# A minibinder for a CheB-type methylesterase domain

The target was a CheB-type methylesterase domain-containing protein from Spirochaetota, and the sequence used may cover only one domain of it.

Target sequence: MKYDFVSIILTAGGPKALYQIIDQFEPDFPLPVLFLSSLPPTFDDMFVQIVSEKSQLPISVVEHKTFLKREMLVSKAGYYFQVSKNKELNIKKIEPDKCFINEFIKDSYSNNLNFITIILAGMLISDQILEACSFLKEKNYPILVQDIYSNPNIQLQYEDSLPAKIIENNSYTHKIPLEKIVPALNQLIL

Starting minibinder, 65 residues: RLDDLVALLSFFFGSEFDDFEDNYGDDDDDDFDDFFRSFVSYELGKDDDDDVDFELLRLIYDRFR

Backbone model:
Amino acid sequence: MKYDFVSIILTAGGPKALYQIIDQFEPDFPLPVLFLSSLPPTFDDMFVQIVSEKSQLPISVVEHKTFLKREMLVSKAGYYFQVSKNKELNIKKIEPDKCFINEFIKDSYSNNLNFITIILAGMLISDQILEACSFLKEKNYPILVQDIYSNPNIQLQYEDSLPAKIIENNSYTHKIPLEKIVPALNQLIL
Amino acid sequence: RLDDLVALLSFFFGSEFDDFEDNYGDDDDDDFDDFFRSFVSYELGKDDDDDVDFELLRLIYDRFR
């Protein structure tokens, strides 16, 4: 199956997990990588600067409408991504009463886009993320969840986290230790 | 300044930072360096992957100062 992009869900705590594995993305990685995050208002460029220290791929903050590119992309603070049927990358203002991750997933599915979802250790910010992942699994979209239980020393730290709830609900297709996520992703995309 | 550091640490470390912040006291607007050193000691005291934590904390400190 040919994929249009990879999305990585980054809730609070996710950037530490990302930092540990981001260097495993080789420079010739063939797909756009979208970070699904609401950056703190003053930090969108600091986030990029910090994770870029290990990244072999360019990382850009998207401030205006653009196109999907074979690089890593994060939306500016207060905005979330919208990918059109023509693979234009738009940003939309986050509404306080909606889960922007669920909105992104439903919109991307409705636009006939094929994508892989990666779930890293992080706080559960909305039950709608769980519903969105259940929806994707039902539609046979790949969902790679960090196996937080593969390291028993940190299990209590993540007890009510997003990965914990995804695993509890079986709303994933692949449960993978953190250090093996990028290798598994490479196998999925060939 | 300090509020910005708190937000950045919360984003990167999540509940680990939230647990630290609860113990340090939200109304304590002490020196930026004192607050940061306290969090570094807290994280490195956990004895997990200290090399990754130290590297990440150093980068955060350098970018923020």

The site combined a hydrophobic patch (P15, L39, F43, M46, F47, I50 and V51) with a more polar border (K16, Y19, Q20, Q49, E53 and Q157). In the starting design, the binder's helix 1 laid A7, L8, F11 and F12 on the patch, while helix 4 ran across the target's Y19 and I50. All structures and binding outcomes here were computed rather than measured, and they may be mistaken.

## The margins of the site

The first trial, E21M in the binder's helix 2, made no appreciable difference in silico. Neither glutamate nor methionine kept a steady contact with the target, so the new hydrophobic side chain had no partner there. Some contacts shifted elsewhere, including the loss of a salt bridge from the binder's D53 to the target's K16. The starting sequence remained the working design.

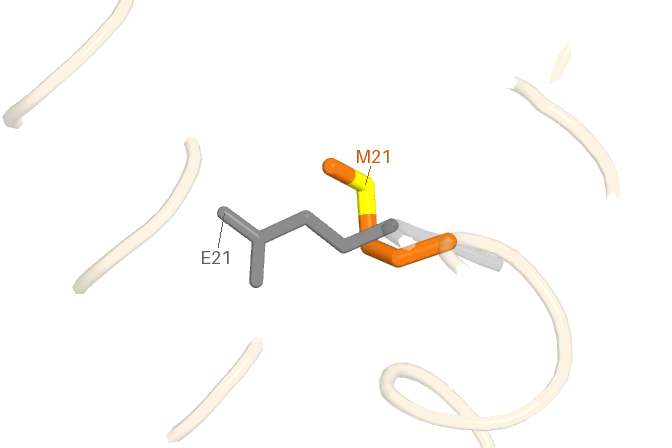
E21M, with the old side chain in gray and the new in orange; target residues, blue in the close-ups, are too far away to appear here. Here and below, any dashes link polar atoms that lie close in one sampled model; the discussion ignores those that don't recur across predictions.

With V52L, in helix 4, the design was expected to be a weaker binder. Leucine rested against the target's Y19 and Q20 just as valine had, so its extra carbon found nothing new. Meanwhile the binder's E16 lost both its salt bridge to the target's K16 and its contact with Q157. Perhaps the larger side chain nudged the binder's seating, and it was not kept.

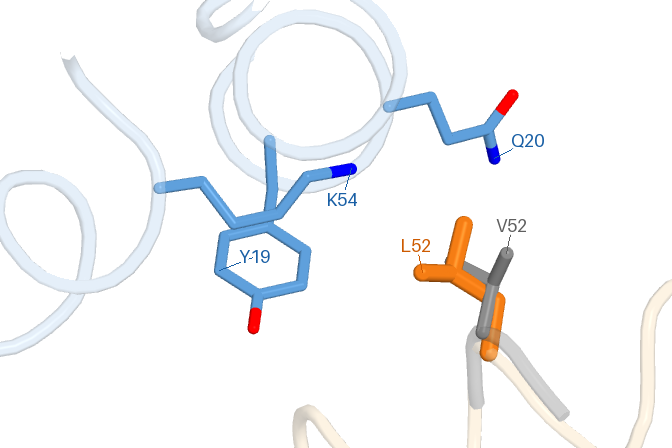
V52L beside the target's Y19, Q20 and K54.

G14L, in the loop after helix 1, underperformed in silico and was dropped. Glycine had only grazed the target's A12, G13 and M123, whereas leucine lay against M123 and Y158. The binder's F11 also reached the target's S37, but E16 again let go of K16 and Q157. Glycine allows backbone angles that other residues find costly, so the new packing may have come at the price of a strained turn.

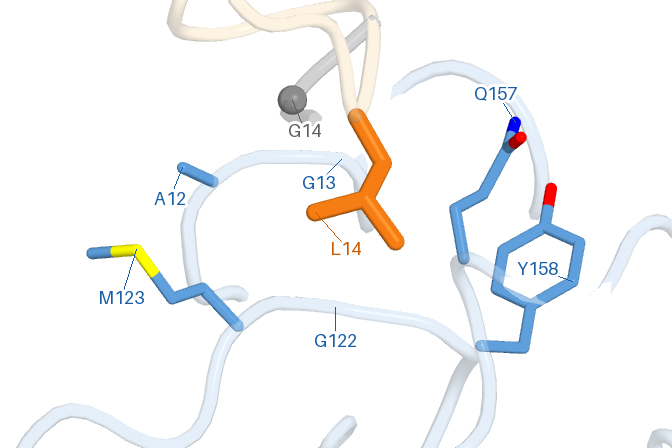
G14L among the target's A12, G13, G122, M123, Q157 and Y158.

## Around the target's K16

D53M, in helix 4, was expected to be a stronger binder and became the working design. Aspartate had formed a salt bridge with the target's K16, while methionine packed against both K16 and Q20. Lysine and glutamine carry methylene groups beneath their polar tips, and a flexible nonpolar side chain can lie along them. With the binder's E16 and E43 still pairing with the lysine's charge, covering its stem was plausibly worth more than another carboxylate. The gain came even though the binder's L56 drew away from K16, and E16 from Q157.

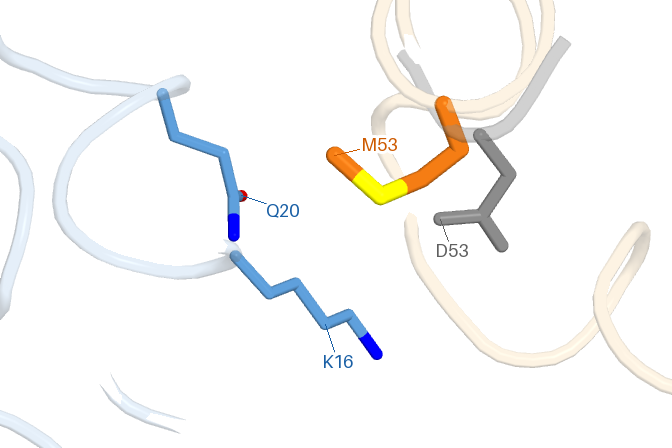
D53M next to the target's K16 and Q20.

The next trial paired E16V with D48H, and the variant underperformed in silico. Valine at binder position 16 gave up the salt bridge to K16 and made no steady contact in its place. In a binder loop, D48 had only brushed the target's N151, and histidine settled against N153. The binder's E43 also lost its bridge to K16, and L59 came off the target's I50. The loss of charge pairing may have mattered, but the effects of the two substitutions could not be separated, and neither was retained.

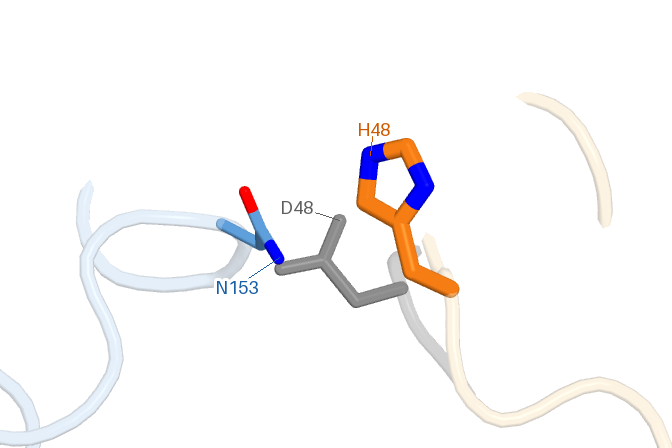
D48H near the target's N153, with the old binder laid onto the new pose.

F12L, in helix 1, gave what was expected to be a weaker binder. Phenylalanine had reached into the hydrophobic patch to meet the target's P15, F47, I50 and V51. Leucine preserved the backbone hydrogen bond with K16 but packed only against P15. The binder's L59 and R63 also lost I50, although R63 picked up a salt bridge to the target's E53. Leucine was apparently too short to fill the space the ring had occupied, and F12 stayed.

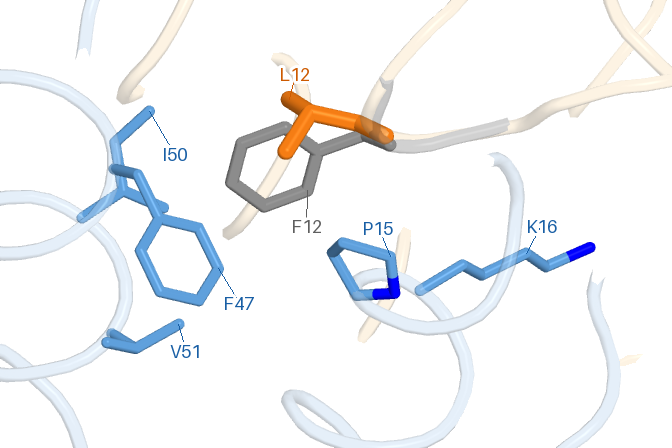
F12L with the target's P15, K16, F47, I50 and V51.

Tried alone, E16L underperformed the working design in silico and was set aside. Leucine touched the target's Q157 but could not replace the glutamate's salt bridge to K16, and the binder's L59 again slipped off I50. In this background, the new nonpolar contact seemed not to repay those losses.

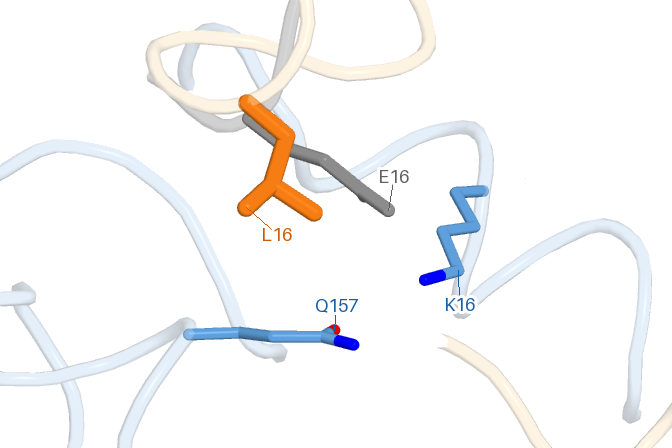
The binder's E16L beside the target's K16 and Q157.

## Helix 4 along the target's I50

R63Q outperformed the working design in silico and was carried forward alongside D53M. Arginine had been hydrogen bonding to the target's Q49 and leaning on I50. Glutamine did both and added packing against M46. Its shorter, neutral side chain may have suited this boundary, where a hydrophobic surface meets an amide, better than a bulky charged group did. Elsewhere the binder's E16 regained Q157, and F11 lost touch with the target's P40.

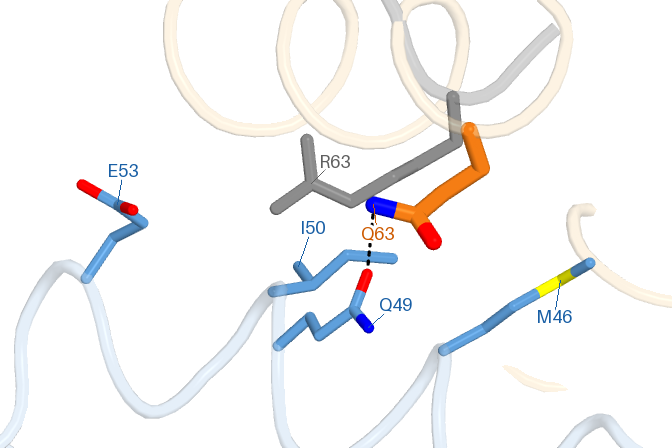
R63Q among the target's M46, Q49, I50 and E53.

The L59D variant was expected to be a far weaker binder and was discarded. Leucine had sat against the target's Y19, I50 and E53. With aspartate, the binder could not be placed reliably on the target at all, so there were no new contacts to read. A likely explanation was that the substitution removed hydrophobic packing while bringing a negative charge up against I50 and the like-charged E53.

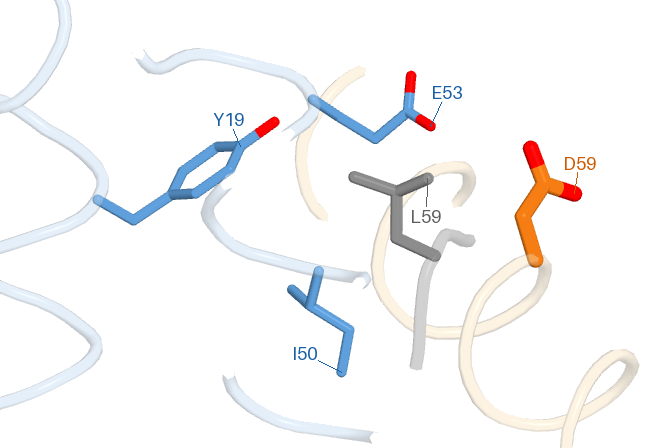
L59D near the target's Y19, I50 and E53, with the variant laid onto the earlier design's pose.

## The flanks of the hydrophobic patch

Made together in helix 1, A7Q and F13V underperformed by a wide margin in silico, and neither was kept. Glutamine at position 7 packed on the target's F43, as alanine had. At position 13, phenylalanine had lain against the target's K16, but valine only skimmed G13, and the binder's E16 lost Q157. The contacts pointed toward the missing ring, and valine is also a poor helix former, but this trial did not isolate either substitution.

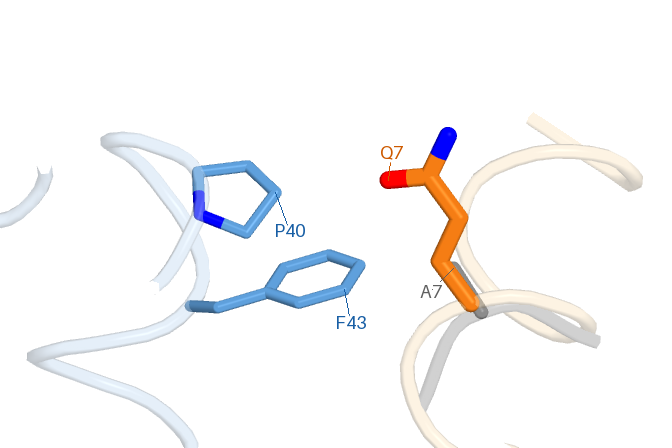
A7Q beside the target's P40 and F43.

E43L, in the binder's helix 3, was expected to be a weaker binder, so it was not adopted. Glutamate had reached the target's K16 with a salt bridge, while leucine made no steady contact with the target. That suggested a cost to giving up the charge pair with nothing in return.

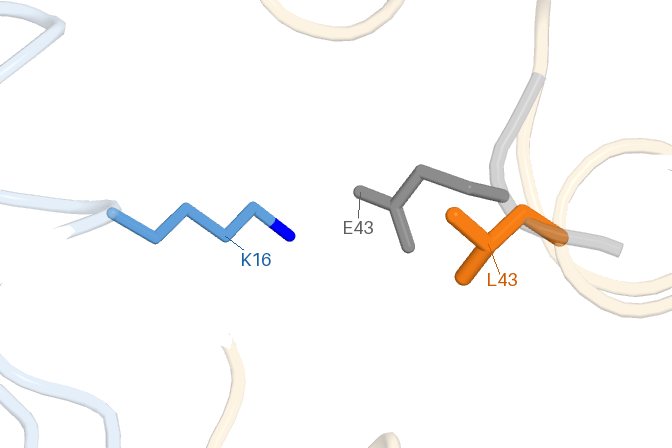
The binder's E43L near the target's K16.

Shortening the amide with Q63N led the design to underperform in silico. Asparagine still touched the target's M46 but lost the packing on I50 and the hydrogen bond to Q49, and the binder's E16 came away from Q157. Since arginine and glutamine had both reached I50 and Q49, asparagine was probably a methylene too short. Glutamine remained in the working design.

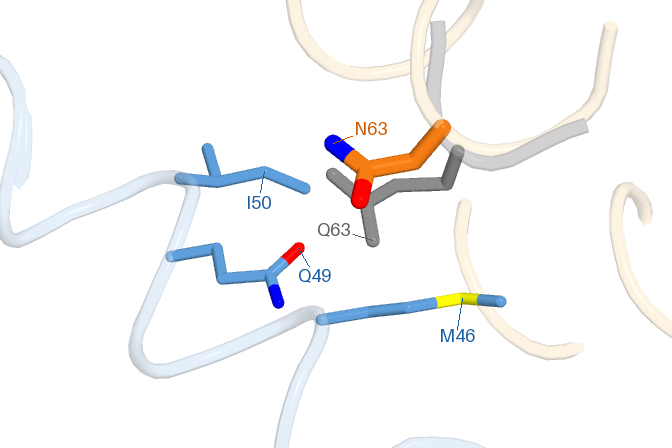
Q63N with the target's M46, Q49 and I50.

## Helix 2 and its surroundings

D18E combined with E43I outperformed the working design in silico, and both were adopted. In helix 2, D18 had scarcely reached the target's M123, whereas the longer glutamate packed against it. Isoleucine at binder position 43, like leucine before it, lost the salt bridge to K16 and made no steady target contact, so that bridge was evidently dispensable in this combination. The M123 contact was the visible gain, but isoleucine could also have acted within the binder's own fold, and the credit belonged to the pair.

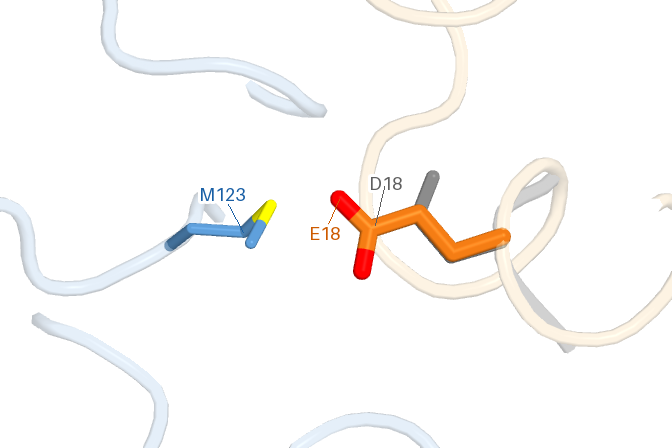
D18E beside the target's M123.

A7Q and E16L, now made together, left the design about level in silico, and the working design was unchanged. Glutamine again kept alanine's contact with the target's F43. Leucine lost the salt bridge but this time packed on K16 as well as Q157, which may explain why no penalty appeared. The result also cast more suspicion on F13V in the earlier pairing, although both the background and the accompanying substitution differed.

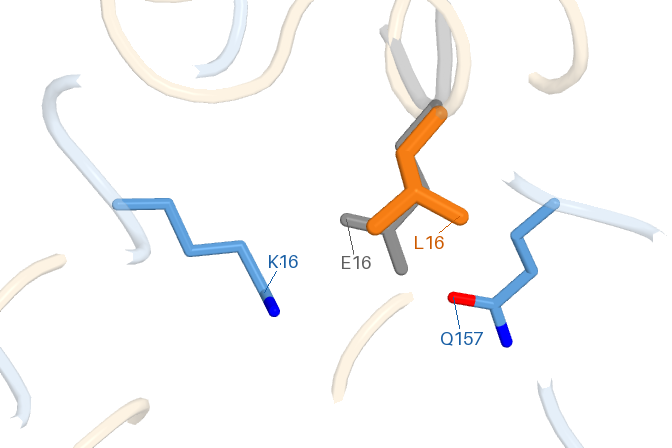
The binder's E16L against the target's K16 and Q157.

With N23E, the design was expected to bind about as well as before, and the substitution was not taken up. Neither asparagine nor glutamate at this helix 2 position held a steady contact with the target, so the added charge probably just faced solvent.

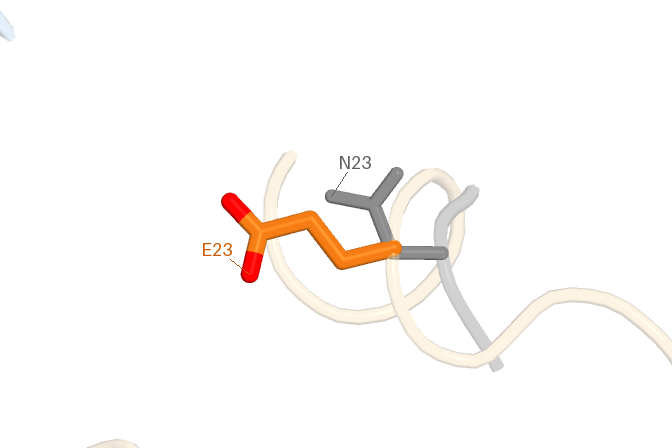
N23E, with no target residue near enough to be drawn.

## What the target wants from a binder

The best design carried D18E, E43I, D53M and R63Q. It was expected to be a far stronger binder than the starting design, and its interface was modelled with confidence.

Final sequence: RLDDLVALLSFFFGSEFEDFEDNYGDDDDDDFDDFFRSFVSYILGKDDDDDVMFELLRLIYDQFR

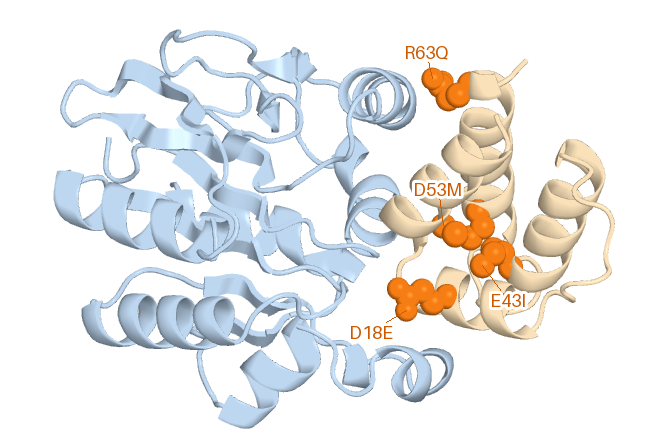
The final complex, with the target in pale blue, the binder in pale orange and the side chains that differ from the start as orange spheres.

The predictions favored a hydrophobic center built from helices 1 and 4. The binder's F12 supplied an aromatic ring for the target's P15, F47, I50 and V51, and L59 supplied a nonpolar side chain against Y19 and I50. The binder's L8, F11 and F64, never varied, covered more of the patch, and backbone hydrogen bonds from F11 and F12 tied helix 1 to the target's G13 and K16.

Around the target's K16, the predictions favored both packing and charge. The binder's M53 and F13 lay against the lysine, while E16 and D47 formed salt bridges to it in the final model. At binder position 63, glutamine was preferred, being neutral and long enough to span the target's M46, Q49 and I50. Glutamate at binder position 18 reached the target's M123, though it was tested only together with I43.

The predictions argued most strongly against aspartate at binder position 59 and against the A7Q and F13V pair. They also disfavored shortening F12 or Q63, putting leucine in place of the binder's G14 or V52, and removing a salt bridge to K16 without a compensating gain. The substitutions at binder positions 21 and 23, away from the target, made little predicted difference.